# Minibinder variants against a bacterial DUF1937 domain-containing protein

The target is a DUF1937 domain-containing protein from bacteria.

Target sequence: MCGDQRIYLASPYSSDEQTVREYRYRIALKFTSAHLTHGRAIFSPIVNGVSLSGTRDHLWGFVHWKDYDLSFLQHWATELWVLCLGGWDESEGVLTEIKEAQELGLHVYFLEEADV

Starting binder sequence: SFERRLKRAMARVAERYPGVPISVRQVPDPEGEPKRVSFLFEGNPHSLPPEDQIFLAIVNHIARKLEKLPRPGESAEGRALLARLERLVAQLQ

This is the structural model for those sequences.
Amino acid sequence: MCGDQRIYLASPYSSDEQTVREYRYRIALKFTSAHLTHGRAIFSPIVNGVSLSGTRDHLWGFVHWKDYDLSFLQHWATELWVLCLGGWDESEGVLTEIKEAQELGLHVYFLEEADV
Amino acid sequence: SFERRLKRAMARVAERYPGVPISVRQVPDPEGEPKRVSFLFEGNPHSLPPEDQIFLAIVNHIARKLEKLPRPGESAEGRALLARLERLVAQLQ
Repeated sequence: MCGDQRIYLASPYSSDEQTVREYRYRIALKFTSAHLTHGRAIFSPIVNGVSLSGTRDHLWGFVHWKDYDLSFLQHWATELWVLCLGGWDESEGVLTEIKEAQELGLHVYFLEEADV
Repeated sequence: SFERRLKRAMARVAERYPGVPISVRQVPDPEGEPKRVSFLFEGNPHSLPPEDQIFLAIVNHIARKLEKLPRPGESAEGRALLARLERLVAQLQ
């Protein structure tokens, strides 16, 4: 299959401050969109989950996003990209995804916000 | 001085990970003189254990934030970032 690269994009989201969550979502969205435009198969659990949670039904409140997201890392991704937005290294989700990727033998790449 | 402390901390990391290249750059002071120095590790070897890869990524993250600050030694954020780096480095064996 041409273009076998399949990127799982780990980035922080959760915060007590809505403006921080909005910022983190916007940057993840910009990054994901840019790479999709360049033909890269990239999945952002933040872009996916936040976009779906914004539906009018809000029935997604019972979805266990951890298991849902990790299934893409476990069964789809060929590598993990970490978008190192402020606070990324304190994100339990991001740290969990890094450890899981390592256990799966996936290469992990650390990217800065300026690369967005 | 702030720069001497930063250089010492980064030298400790370089000593612990001797196979990881380090980039040393001059960053212009907004006033132009004297120029300050920035340190960044050029890679993150995939053969390292996960804890070491995370550690190096954190070190570089701090270094990049310090590089972006115009006068990091004169700001609370810059001083806090350096203090955090020093605490991380103090735990190296």

All structures and outcomes here are model predictions, and none has been checked by experiment.

## Helix 2 and the preceding loop

Trial 1 changes binder Ile54 to Val, which is predicted to reduce binding relative to the starting design, the initial baseline. Ile54, on helix 2, rests against target Leu95 and Ile98, whereas the variant has no reliably modelled placement. Valine is one carbon smaller and may fall short of this hydrophobic patch. Ile54 stays.

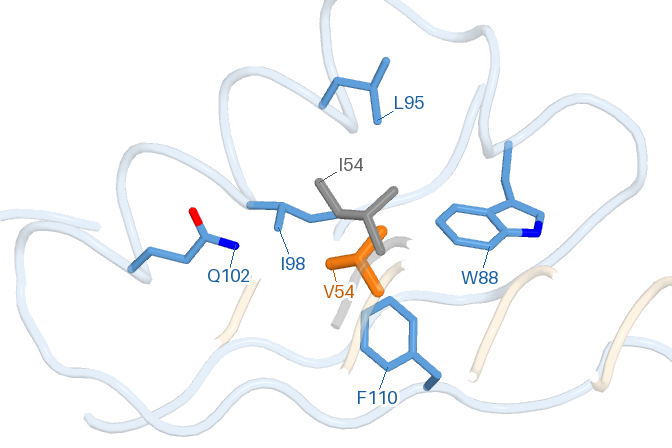
Ile54 to Val near target Leu95 and Ile98, with the old side chain gray, the new one orange and target residues blue. Throughout, dashed lines are the polar contacts of just the one model drawn; the text counts only contacts that most of the models share.

Trial 2 changes binder Arg64 to Lys, and I'd call it a loser for predicted binding. This helix 2 arginine lies against target Glu112 and forms a salt bridge with it. The lysine complex is too uncertain to interpret, but positive charge alone seems insufficient, and Arg64 stays.

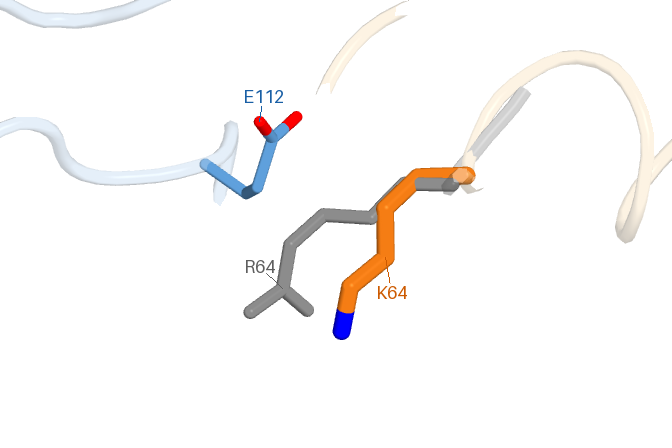
Arg64 to Lys beside target Glu112.

In trial 3, when you put Lys65 to Gln into the binder, predicted affinity rises sharply. Lys65, on helix 2, has no consistent target contact. Glutamine only grazes target Glu112, although binder His61 now also leans on that glutamate. These small shifts do not readily explain so large a gain. The variant becomes the baseline.

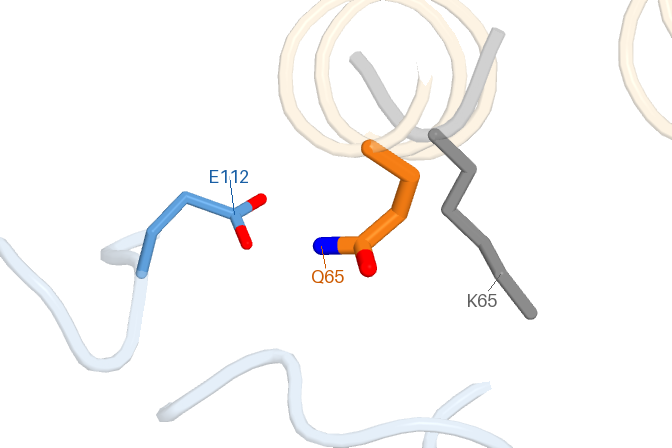
Lys65 to Gln beside target Glu112.

Trial 4, binder Ala57 to Trp, greatly reduces predicted binding relative to the baseline. Ala57 sits where helix 2 meets target Trp88 and Phe110. The variant cannot be placed with confidence, probably because an indole ring needs far more room than a methyl group. Alanine is retained.

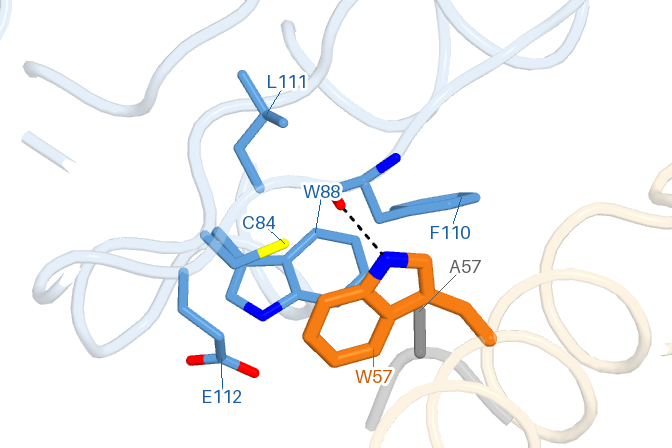
Ala57 to Trp near target Trp88 and Phe110.

Trial 5 changes binder His46 to Asn, which I'd call a heavy loss for predicted binding. From the loop before helix 2, His46 contacts target His107 and Tyr109. No dependable binding mode emerges with asparagine, whose small amide may be a poor substitute for a ring against these aromatic residues. His46 stays.

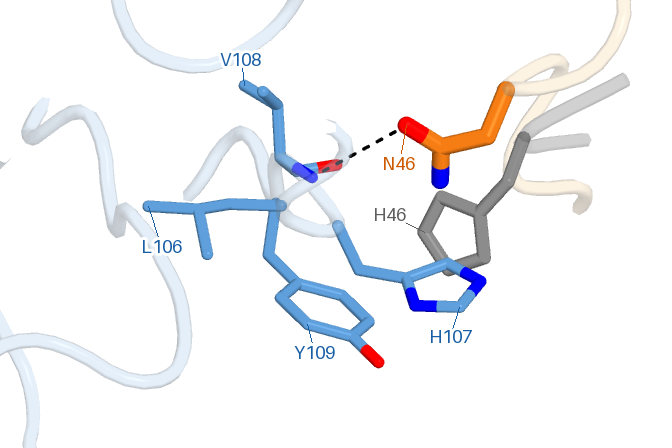
His46 to Asn near target His107 and Tyr109.

With Asn44 to Ile in the same binder loop, trial 6 sees predicted affinity rise. Both side chains touch target Phe110, but a hydrocarbon plausibly suits the phenyl ring better than a polar amide does. Binder His46 also gains a hydrogen bond to the backbone of target Val108. Ile44 joins the baseline.

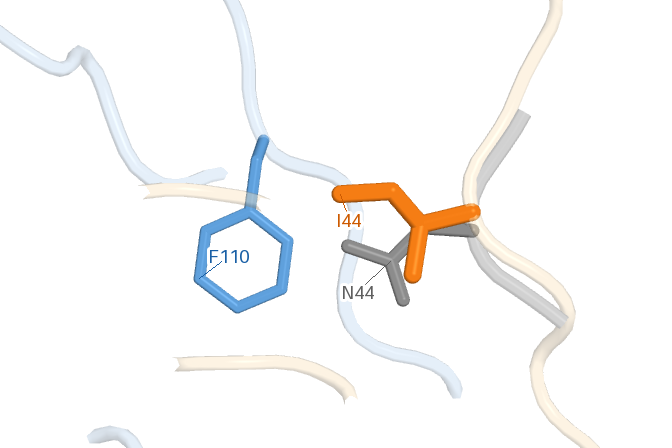
Asn44 to Ile beside target Phe110.

## The salt bridges and the surface around target Gln102 and Phe110

Trial 7 changes binder Arg64 to Leu, and the computed effect is weaker binding. In this baseline, Arg64 lies along target Glu112 and pairs its charge with target Asp115. Leucine keeps the Glu112 contact but cannot form a salt bridge, a likely cost on this acidic surface. The mutation is dropped.

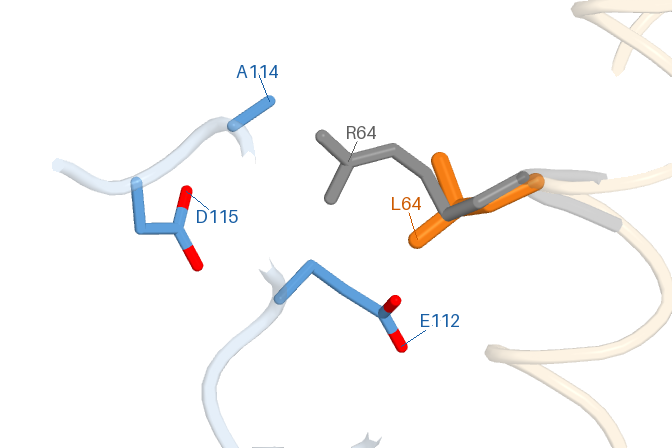
Arg64 to Leu near target Glu112, Ala114 and Asp115.

Trial 8 changes binder Pro50 to Ile, and I'd call it a big winner for predicted binding. Pro50, early in helix 2, contacts only target Gln102, while isoleucine also reaches target Ile98 and Val108. Binder Ile54 picks up target Phe110 too. The broader hydrophobic packing appears to outweigh the loss of the hydrogen bond from binder His46 to the target backbone. Ile50 is carried forward.

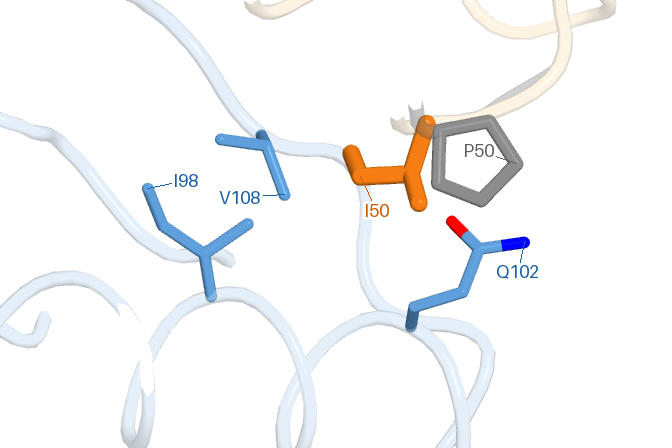
Pro50 to Ile among target Ile98, Gln102 and Val108.

When trial 9 puts Gln53 to Met into the binder's helix 2, predicted affinity falls. Either residue rests on target Phe110. Binder His46 recovers its hydrogen bond to the backbone of target Val108, but binder Ile50 loses touch with that valine, which may be the costlier change. Gln53 stays.

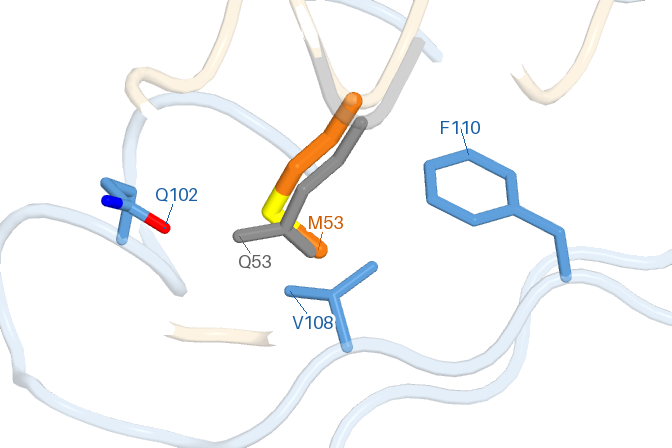
Gln53 to Met near target Gln102, Val108 and Phe110.

Trial 10, binder Arg84 to Ile, is predicted to weaken binding severely. Arg84 reaches from helix 3 to form a salt bridge with target Asp89. The variant's position on the target is unresolved, but isoleucine cannot supply that charge pairing, which is a likely cause. The baseline is unchanged.

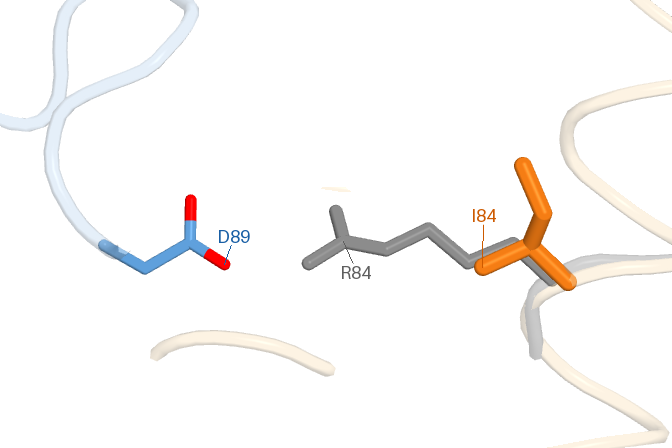
Arg84 to Ile near target Asp89, with the variant superimposed on the earlier design's pose.

Trial 11 changes binder Gln53 to Thr, which I'd count as a major loss in predicted binding. Glutamine contacts target Phe110, while the threonine variant yields no trustworthy complex. A short, beta-branched side chain may both miss the ring and sit poorly in the helix. Threonine is not kept.

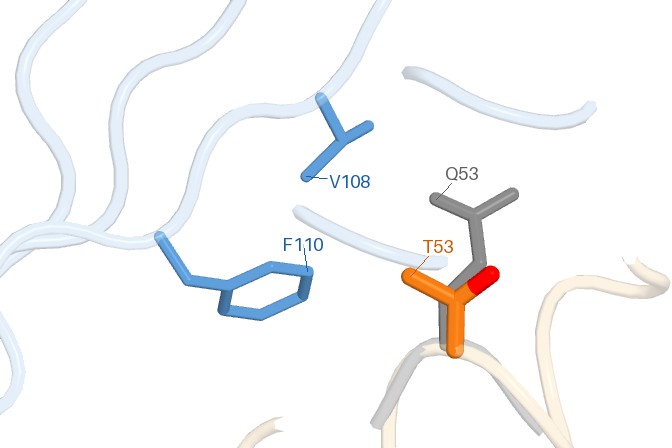
Gln53 to Thr near target Val108 and Phe110.

With Gln53 to Trp in the binder, trial 12 sees predicted affinity fall steeply. The model cannot say whether the contact with target Phe110 survives, as it settles on no clear arrangement. Tryptophan may simply be too bulky. Taken with methionine and threonine, this suggests that glutamine's shape and polarity both matter, and it stays.

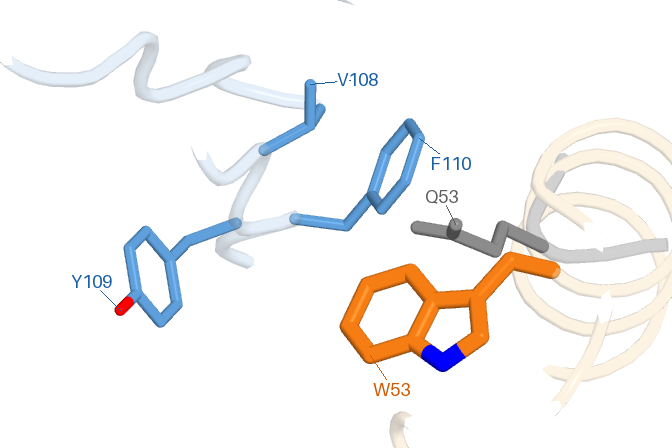
Gln53 to Trp near target Val108, Tyr109 and Phe110.

## Around target Trp88, Asp89 and Ile98

Trial 13 changes binder His61 to Arg, which greatly reduces predicted binding. On helix 2, His61 touches target Trp88 and Glu112, and hydrogen bonds to Glu112 and the backbone of target Cys84. Arginine keeps the backbone bond and forms a salt bridge with Glu112, but leaves Trp88 to lie against target Cys84 and Leu85. Binder Arg64 also switches its salt bridge from target Asp115 to Glu112. The new pairings apparently cannot replace what is lost, so His61 stays.

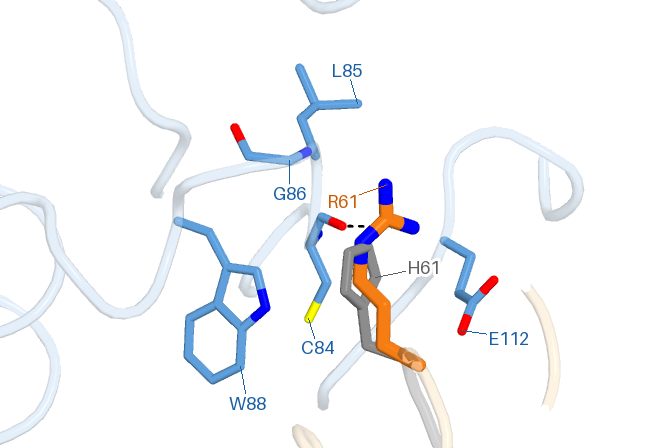
His61 to Arg among target Cys84, Leu85, Trp88 and Glu112.

Trial 14 changes binder Ile58 to Arg, and I'd call it neutral for predicted binding. Either side chain reaches target Trp88 and Asp89 from helix 2. Arginine adds a salt bridge to Asp89, but binder Arg84 loses its own, so the effects may cancel. Contacts regained by binder Ile44 and His46, with target Phe110 and the Val108 backbone respectively, bring no net benefit. Ile58 remains.

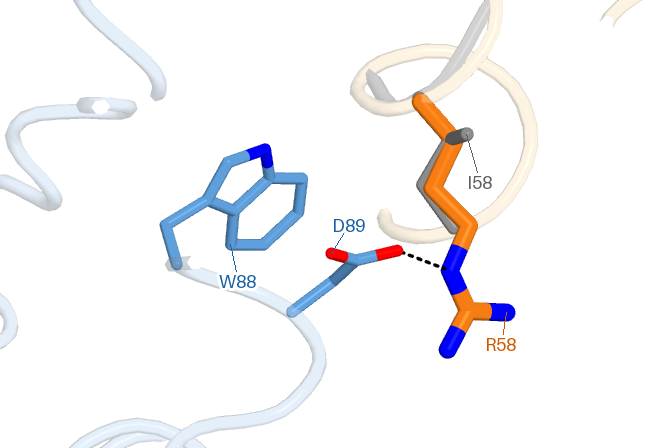
Ile58 to Arg beside target Trp88 and Asp89.

When you put Ile50 to Phe into the binder in trial 15, predicted affinity drops sharply. Phenylalanine still meets target Ile98 and Gln102 but misses Val108, and binder Ile54 loses target Phe110. This site seems to reward a branched aliphatic shape over sheer hydrophobic bulk. Ile50 stays.

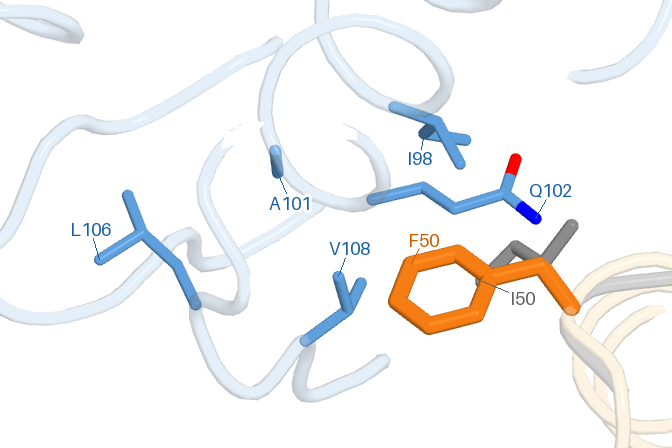
Ile50 to Phe near target Ile98, Gln102 and Val108.

Trial 16, binder Arg84 to Lys, does essentially nothing to predicted binding. Lysine preserves the salt bridge to target Asp89. Set beside the isoleucine result, this suggests that the position needs a positive charge and that either basic residue can provide it. The baseline keeps arginine.

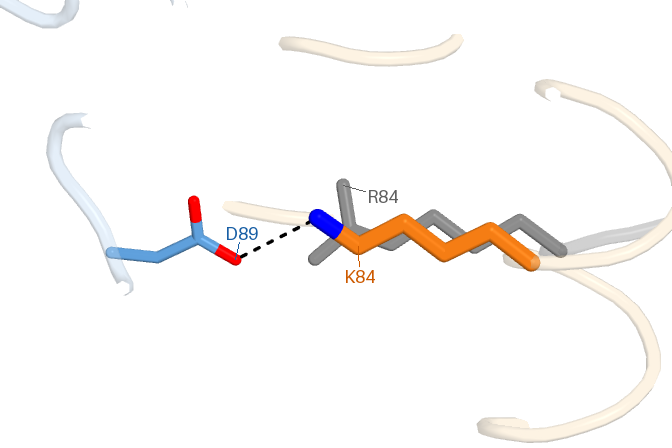
Arg84 to Lys beside target Asp89.

Trial 17 changes binder Ala57 to Leu, which I'd call a large setback for predicted binding. Alanine tucks against target Trp88 and Phe110, whereas leucine gives no convincing bound structure. Although hydrophobic, it probably holds the helix too far from these rings. Ala57 stays.

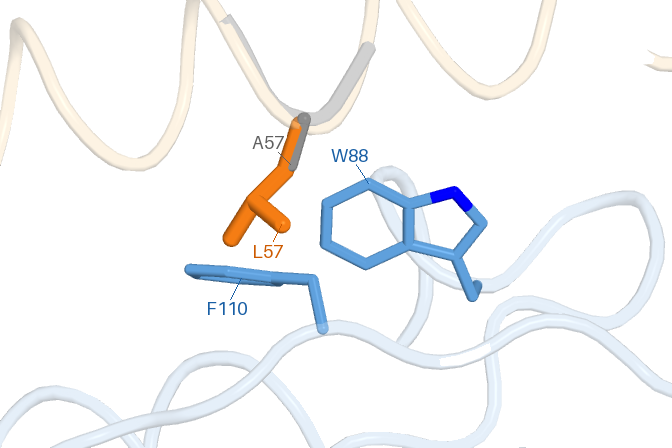
Ala57 to Leu near target Trp88 and Phe110, with the variant overlaid on the earlier design's pose.

With His61 to Met in the binder, trial 18 sees predicted affinity fall. Methionine still touches target Trp88 but gives up the Glu112 contacts and the hydrogen bond to the target Cys84 backbone. Binder Arg64 again trades target Asp115 for Glu112. Histidine stays, its advantage probably lying in combining Trp88 packing with hydrogen bonding.

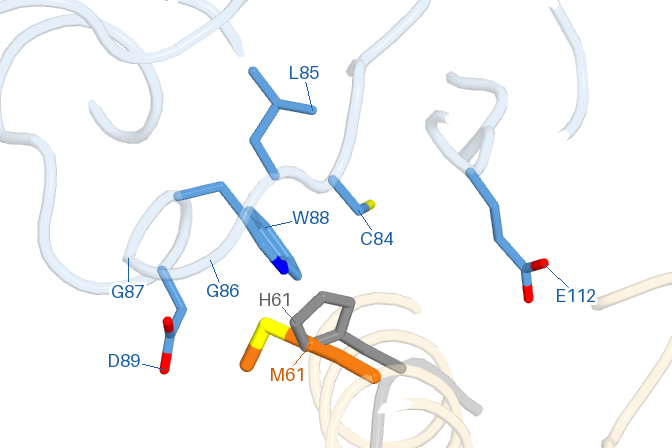
His61 to Met near target Cys84, Trp88 and Glu112.

Trial 19 changes binder Ala57 to Thr, and the modelled effect is much weaker binding. Alanine's fit against target Trp88 and Phe110 gives way to an uncertain placement. As with tryptophan and leucine, crowding is the likely reason, even for this modest increase in size. Alanine is retained.

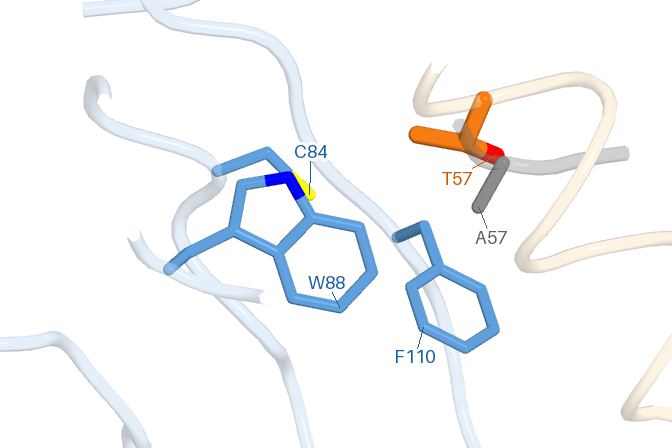
Ala57 to Thr near target Cys84, Trp88 and Phe110.

## The whole interface

The best design is the variant from trial 8, which combines Lys65 to Gln, Asn44 to Ile and Pro50 to Ile. It is predicted to bind far better than the start, and its interface is modelled with confidence.

Final binder sequence: SFERRLKRAMARVAERYPGVPISVRQVPDPEGEPKRVSFLFEGIPHSLPIEDQIFLAIVNHIARQLEKLPRPGESAEGRALLARLERLVAQLQ

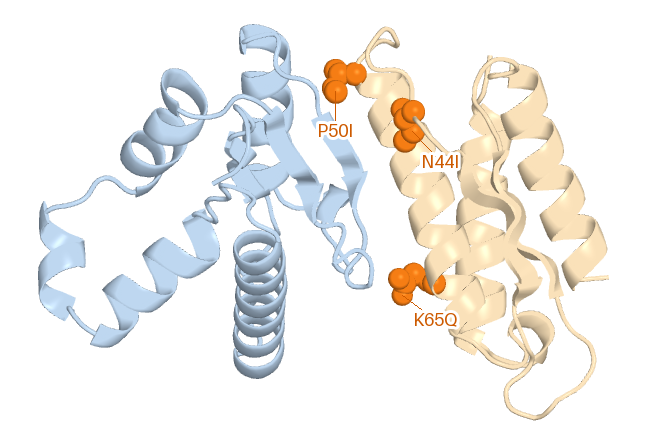
The final complex, with the target pale blue, the binder pale orange and the side chains that differ from the start as orange spheres.

The predictions favor a closely fitted helix 2. Binder Ile50 and Ile54 together cover target Ile98, Val108 and Phe110, Gln53 rests on Phe110, and the small Ala57 fits against target Trp88 and Phe110. Binder position 58 accepts isoleucine or arginine. Histidine is preferred at binder position 46, against target His107 and Tyr109, and at 61, where it both packs and hydrogen bonds. Binder Ile44 and Gln65 are also favored, though neither is a steady contact in the final model.

For the target's acidic residues, the predictions favor arginine at binder position 64, facing Glu112 and Asp115, and arginine or lysine at 84, facing Asp89. In the binder, they argue against enlarging Ala57, shortening Ile54, placing phenylalanine at 50, swapping Gln53 or either histidine for the alternatives tried, and making either salt-bridging residue hydrophobic.